User: The target is a PqqD family protein from Blautia, possibly one domain of it: MKIREGFVIREIGGEILGVATGGAAEDFHGMLVLNETAREIWNGLEAGKSEADILELIVERYDVEEETARKDMKHMIEKMKEAGILIP

The starting binder is a nanobody: QVQLVESGGALVQPGGSLRLSCAASGFDVGIYAMRWYRQAPGKEREWVAGMDAFSISGSYEDSVKGRFTISRDDARNTVYLQMNSLKPEDTAVYYCNVVARGQYWGQGTQVTVSS

Computed backbone of the complex, before any changes:
């Protein structure tokens, strides 16, 4: 499972943005305003880290309960798949 | 075509509760950042609560923390604002907002908190 080629993370004006470029921009229009934990999830998936490793890093770095982070990550992965951002 | 329709605004007494709804079409509420704003008479529109892209957790302006809860129902493509312990200063028109290719707004729903 990997992030489709052409999606990038940018920080502009204090906001964290996921943006489609190149061929991906033909299928996905707009910006994804991400929070910090969403960026960590995105970066971890892009780097090929397991969900368990990503979760451990989030709980270590952020003031968030493990179960909350787990549910948020599951939701994010589900939505990324539905949107065609995350592909097999 | 992106469309947002707010509902649920009403006249309530101080201490009361309301749930506002924002029915969305043209996009998936679970993907994009969704926000609630309000505008009281003679004041500028101010941010109240939001959920960033993909997130199931909400964030809140200080004066509403612990009283208001933002949520989204992916199956109904709807965002909610549960407002408890309402105060007269919560009186405003409440607007739903999505950040996607730009910002899109609903027409607003009036909340009045008065004795």
């Amino acid at each position: 499972m990997k992030i489709r080629e052409g999606f990038v993370i940018r920080e502009i004006g204090g906001e964290i943005l996921g943006v489609a470029t190149g061929g991906a921009a033909e299928d996905f229009h707009g910006m994804l305003v991400l929070n910090e934990t969403a960026r960590e999830i995105w970066n971890g998936l892009e780097a090929g880290k397991s969900e368990a490793d990503i979760l451990e890093l989030i709980v270590e770095r952020y003031d968030v309960e493990e179960e909350t982070a787990r549910k948020d990550m599951k939701h994010m992965i589900e939505k990324m798949k539905e949107a065609g951002i995350l592909i097999p | 075509q992106v469309q947002l329709v707010e509902s649920g605004g009403a006249l309530v007494q101080p201490g009361g509760s309301l749930r506002l709804s924002c029915a969305a079409s043209g996009f998936d509420v679970g993907i994009y950042a969704m926000r609630w704003y309000r505008q009281a008479p003679g004041k500028e529109r101010e941010w109240v609560a939001g959920m960033d892209a993909f997130s199931i957790s909400g964030s809140y302006e200080d004066s509403v923390k612990g009283r208001f809860t933002i949520s989204r129902d992916d199956a109904r493509n709807t965002v909610y604002l549960q407002m408890n312990s309402l105060k007269p200063e919560d009186t405003a028109v409440y607007y739903c907002n999505v950040v996607a290719r730009g910002q899109y707004w609903g027409q607003g729903t009036q909340v009045t908190v008065s004795s």

How does it sit?

Reply: These structures and outcomes all come from prediction, with no binding measured. Numbering runs sequentially along each chain, without an antibody scheme.

The nanobody's CDR1 and CDR3 lie against the target's loop around F28 to V33. In CDR2, F54 packs among target L32, L34, M76, K79 and M80, while S55 and I56 meet target D72 on a helix. Binder D28 and framework D74 form salt bridges with target K79. Each round is compared with the reference, the best design so far.

User: What does G30D do in CDR1?

Reply: It gives a predicted loss. Binder G30 only grazes target H75 and K79, whereas aspartate forms a salt bridge with K79. However, binder I31 and D74 stop packing on that lysine, and D74 loses its hydrogen bond to H75. The new charge pair may come at its neighbours' expense. The start remains the reference.

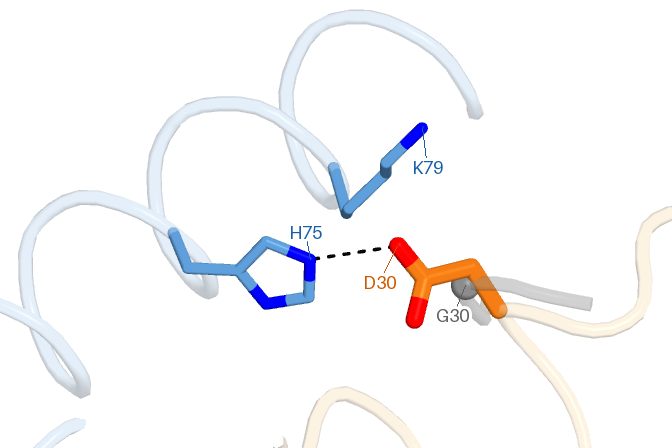
G30D beside target H75 and K79, with the old side chain gray, the new one orange and target residues blue. Dashes in these pictures mark polar contacts in a single prediction; the text follows the consensus of the predictions, so the two can differ.

User: And F54L+S55G in CDR2?

Reply: The modelled interface deteriorates, so neither swap stays. Leucine still touches target L34, M76 and K79, but loses L32, M80 and the backbone hydrogen bond to H75. Glycine gives up serine's hydrogen bond to target D72. Either change could be responsible.

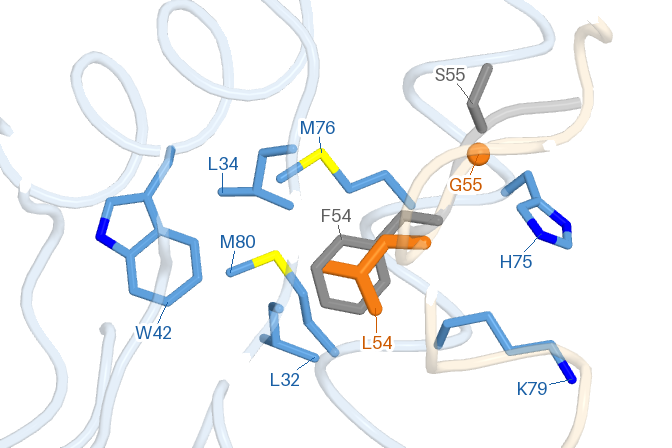
F54L+S55G with target L32, L34, H75, M76, K79 and M80.

User: What about G30Y+D52L?

Reply: That pair is a large predicted loss and is dropped. Tyrosine packs on target H75, M76 and K79, and in CDR2 leucine adds target V33 and L34 to aspartate's contact with N35. Meanwhile binder F54 loses its hold on H75 and K79. The added bulk may disturb existing packing, though the blame cannot be divided.

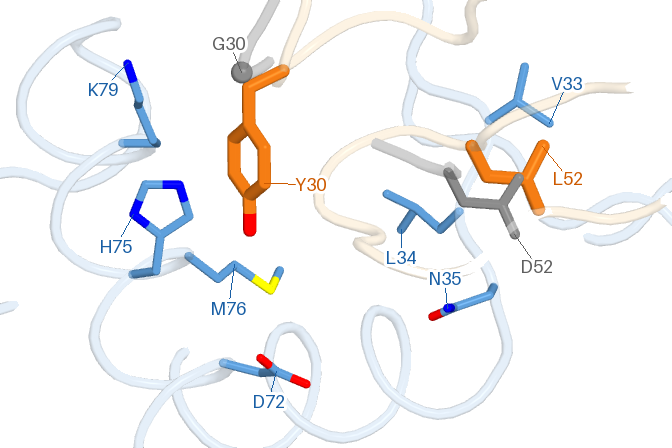
G30Y+D52L with target V33, L34, N35, H75, M76 and K79.

User: How does G30E fare?

Reply: The modelled interface deteriorates sharply, and the reference stands. Glutamate replaces a glycine at the edge of target H75 and K79, but the complex has no reliable placement, so contacts cannot explain the result.

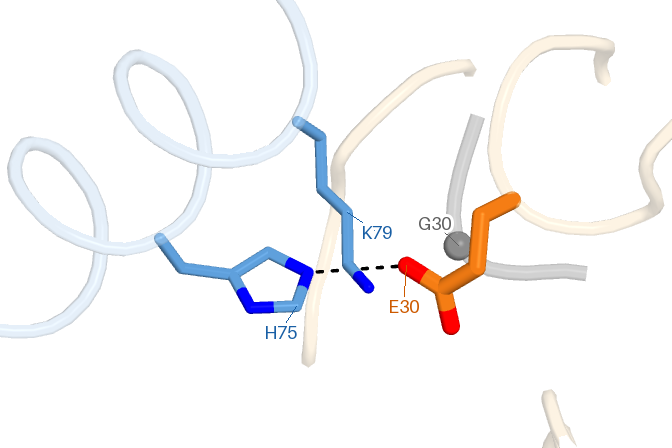
G30E near target H75 and K79.

User: What happens with F54Q?

Reply: A large predicted loss rules it out, with no trustworthy binding arrangement left. Phenylalanine lies against target L32, L34, M76 and M80, and a polar amide is probably a poor partner for such greasy side chains.

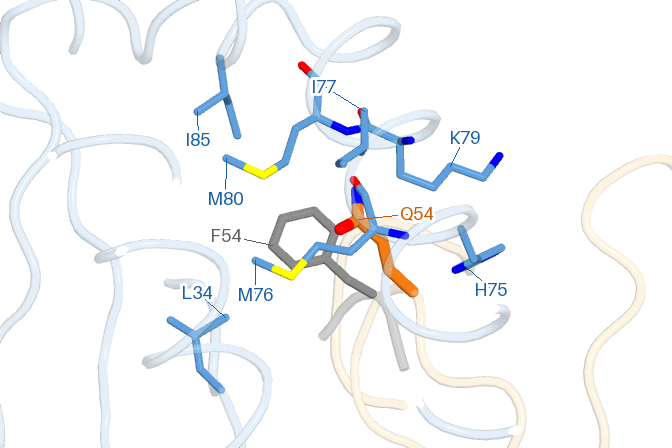
F54Q laid onto the earlier design's pose, with target L34, H75, M76, K79 and M80.

User: And F54Y?

Reply: Again the predicted loss is large, and F54 stays. The model cannot settle on how this variant docks. Tyrosine adds only a hydroxyl, which may find neither room nor a hydrogen-bond partner among the target's leucines and methionines.

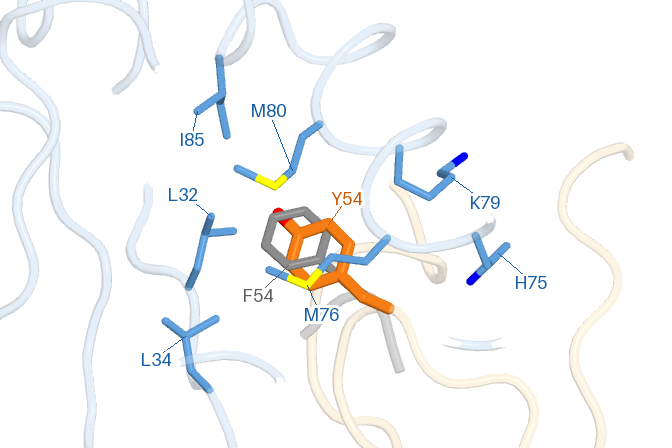
F54Y among target L32, L34, M76, K79 and M80.

User: What does Y32L do in CDR1?

Reply: The modelled interface deteriorates greatly, so the swap is discarded. Binder Y32 rests on target F28 and L32, while the leucine variant has no dependable pose. A broad aromatic face may cover this loop better than a branched chain.

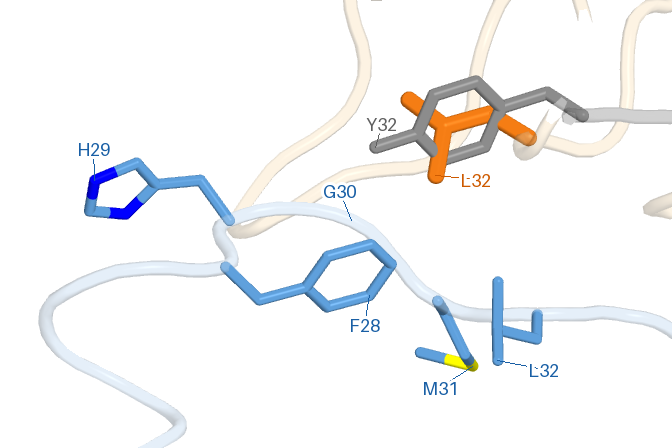
Y32L by the target loop from F28 to L32.

User: How about S55D?

Reply: It brings a predicted loss and is left behind. Serine hydrogen-bonds to target D72, whereas aspartate bonds to target N35, and binder I56 loses its backbone bond to D72 as well. Repulsion between the two aspartates is a plausible cause.

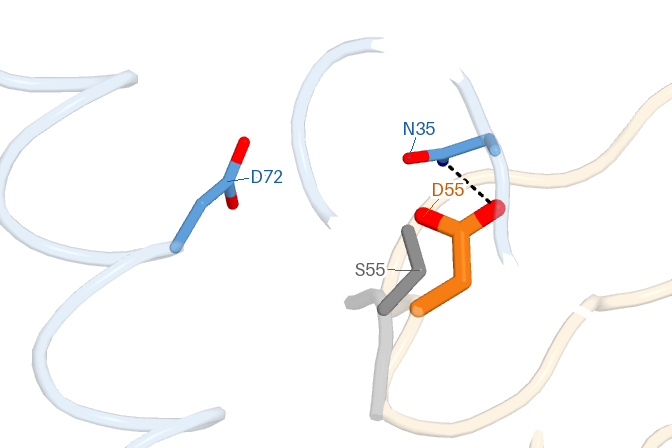
S55D with target N35 and D72.

User: What comes of F54M+S55R?

Reply: The prediction is essentially unchanged, so the reference holds. Methionine keeps phenylalanine's contacts except for target L34. Arginine forms a salt bridge with target D72, hydrogen-bonds to N35 and T37, and packs on A38 and M76. Its contacts might offset a cost at position 54, but neither swap is tested alone.

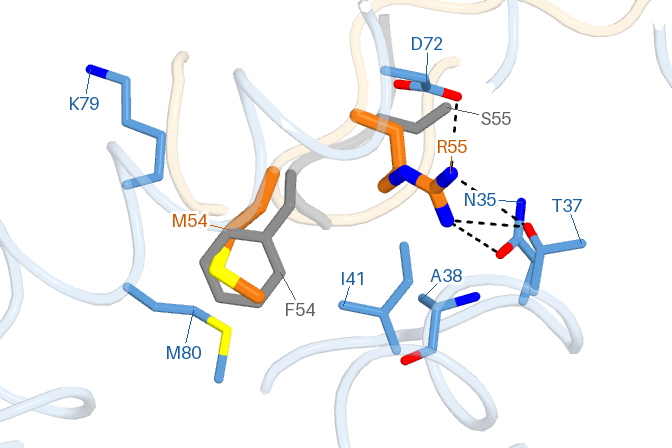
F54M+S55R with target N35, T37, A38, D72, K79 and M80.

User: And D28Y in CDR1?

Reply: The result is a large predicted loss, so D28 stays. Aspartate pairs with target K79 despite sitting near the like charge of target E82. Tyrosine hydrogen-bonds to E82 but gives up the salt bridge, and binder Y32 comes off target F28. Easing the repulsion apparently fails to repay those losses.

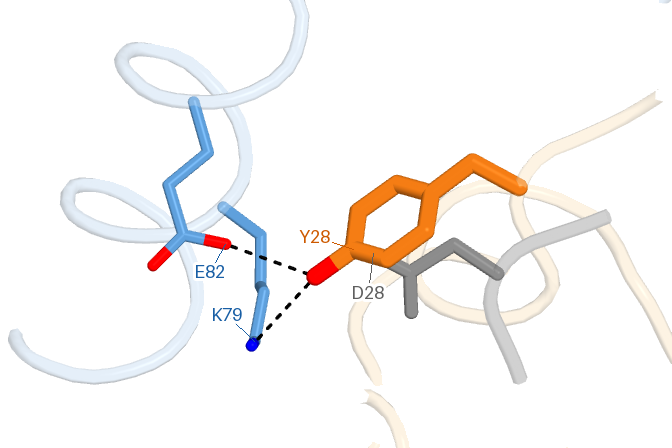
D28Y with target K79 and E82.

User: What about R35G, at the end of CDR1?

Reply: The modelled interface deteriorates, and arginine is retained. Binder R35 only brushes target V33, and glycine makes no consistent contact, so the interface explains little. Arginine may support the binder's own structure or attract target E15, which it reaches in some variants.

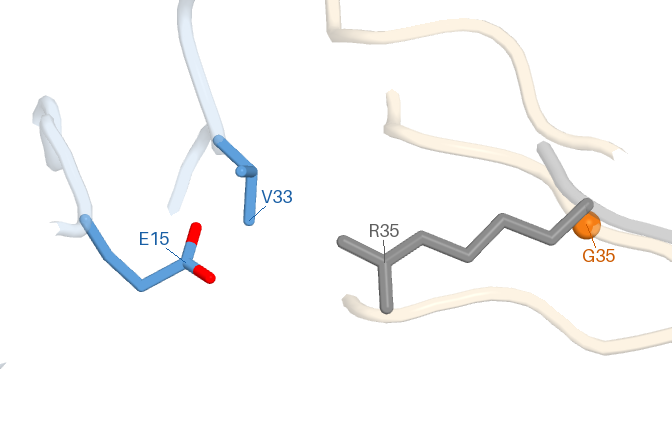
R35G with target E15 and V33.

User: What does G30E+A100H give?

Reply: The modelled interface holds about level, and the pair is not adopted. Glutamate hydrogen-bonds to target H75 and packs on K79, while binder D28 loses its salt bridge. In CDR3, histidine keeps alanine's backbone bond to target M31 and adds packing on target H29 and G30. Since G30E alone is a large predicted loss, A100H appears to compensate.

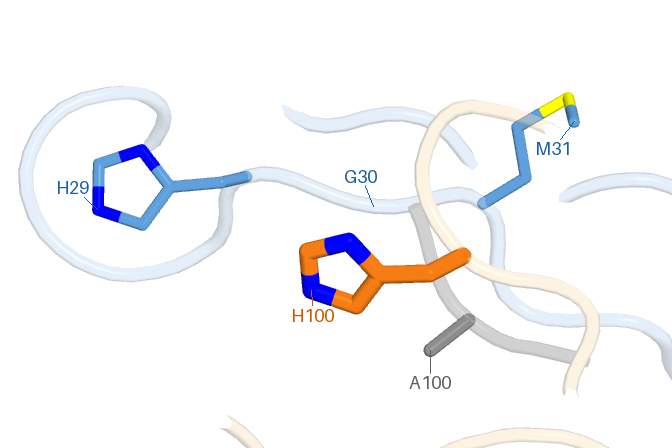
A100H with target H29, G30 and M31.

User: How does F54I do?

Reply: It is set aside as a large predicted loss, with no credible docking. Isoleucine is hydrophobic, but it branches close to the backbone and may not reach across target L32, M76 and M80 as the ring does. Shape seems to matter along with greasiness.

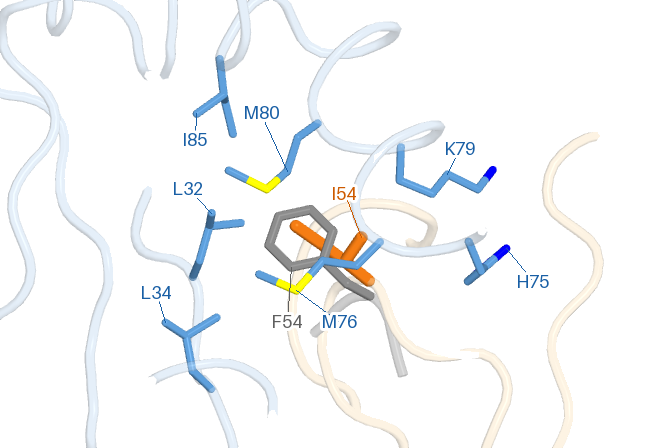
F54I among target L32, L34, M76, K79 and M80.

User: And R101N in CDR3?

Reply: This is a predicted gain and becomes the reference. Arginine packs on target H29 and G30, which asparagine scarcely touches. Binder R35 gains a salt bridge with target E15, but that also appears with G30D and D28Y, both predicted losses. The contacts leave the gain largely unexplained.

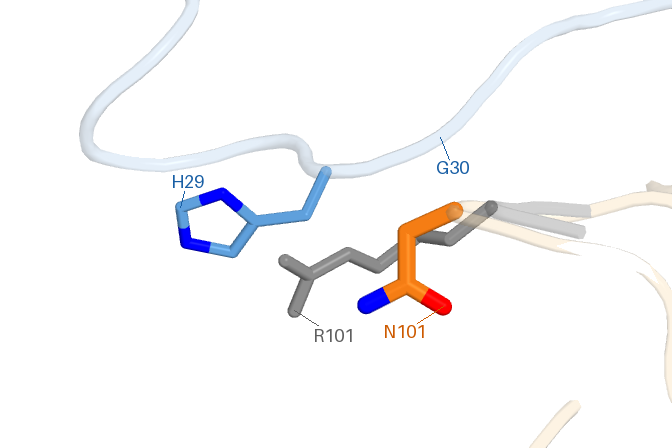
R101N beside target H29 and G30.

User: What does A100K do on that background?

Reply: The modelled interface improves greatly, and the reference now carries A100K+R101N. Lysine keeps the backbone bond to target M31 and adds a hydrogen bond to the backbone of target H29, while binder Y32 loses its own bond there. A long side chain with a donor at its tip may secure this loop better than alanine can.

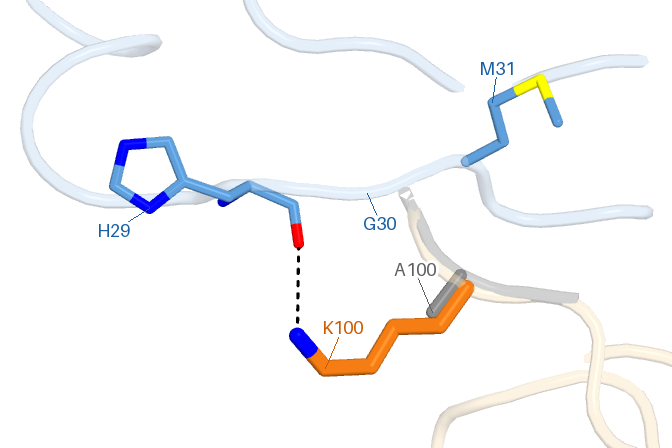
A100K with target H29, G30 and M31.

User: And Y32F+D52E?

Reply: Together they yield a predicted gain, and both are kept. Phenylalanine retains target F28 and L32 and adds target G30 and M31. The longer glutamate reaches target V33, beyond the L34 and N35 that aspartate touches in the reference. Binder I31 also picks up target F28. Closer coverage of the loop may explain the gain, but neither swap can take sole credit.

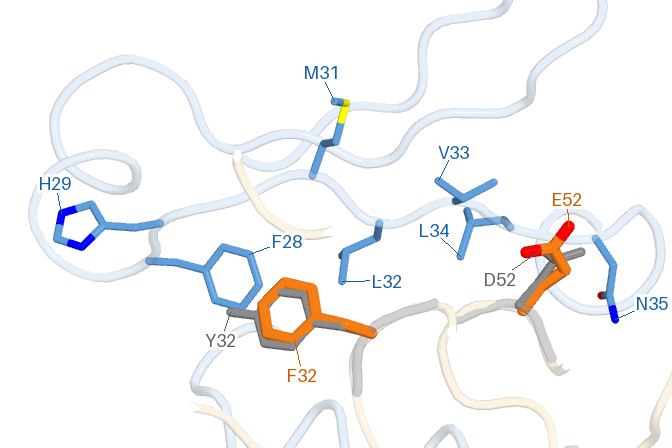
Y32F+D52E with target F28, M31, L32, V33, L34 and N35.

User: Which design comes out best overall?

Reply: Y32F+D52E+A100K+R101N, a large predicted gain over the start, with a confidently modelled interface: QVQLVESGGALVQPGGSLRLSCAASGFDVGIFAMRWYRQAPGKEREWVAGMEAFSISGSYEDSVKGRFTISRDDARNTVYLQMNSLKPEDTAVYYCNVVKNGQYWGQGTQVTVSS

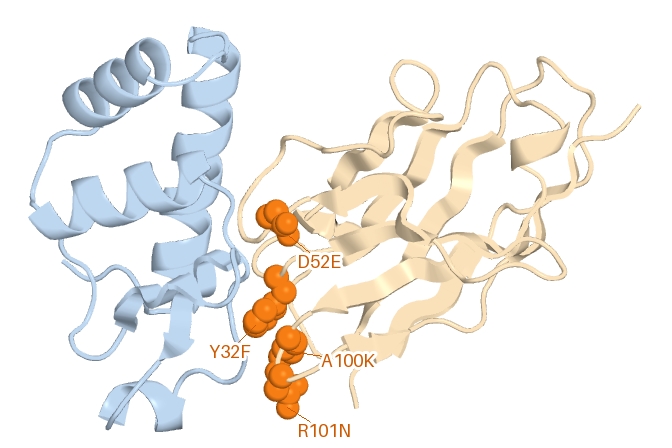
The whole final complex, with the target pale blue, the binder pale orange and side chains that differ from the start as orange spheres.

User: So what does this target want from a binder?

Reply: The predictions favor phenylalanine at binder position 54, against the target's L32, L34, M76 and M80. Glutamine, tyrosine and isoleucine fare badly there, and methionine breaks even in combination with S55R.

Along the target's loop, they favor an aromatic ring at binder 32, lysine at 100 to bond with the loop's backbone, and asparagine over arginine at 101. Glutamate at 52 is favored as part of the pair with F32. Backbone bonds from binder A53 to target V33 and from binder 100 to target M31 persist from start to finish.

On the helical side, the models favor keeping binder D28 and D74 paired with target K79, and a hydrogen-bond donor such as serine at 55 facing target D72. They disfavor an acid at 55 and removing binder R35, and no replacement for binder G30 comes out ahead, even when it makes new contacts.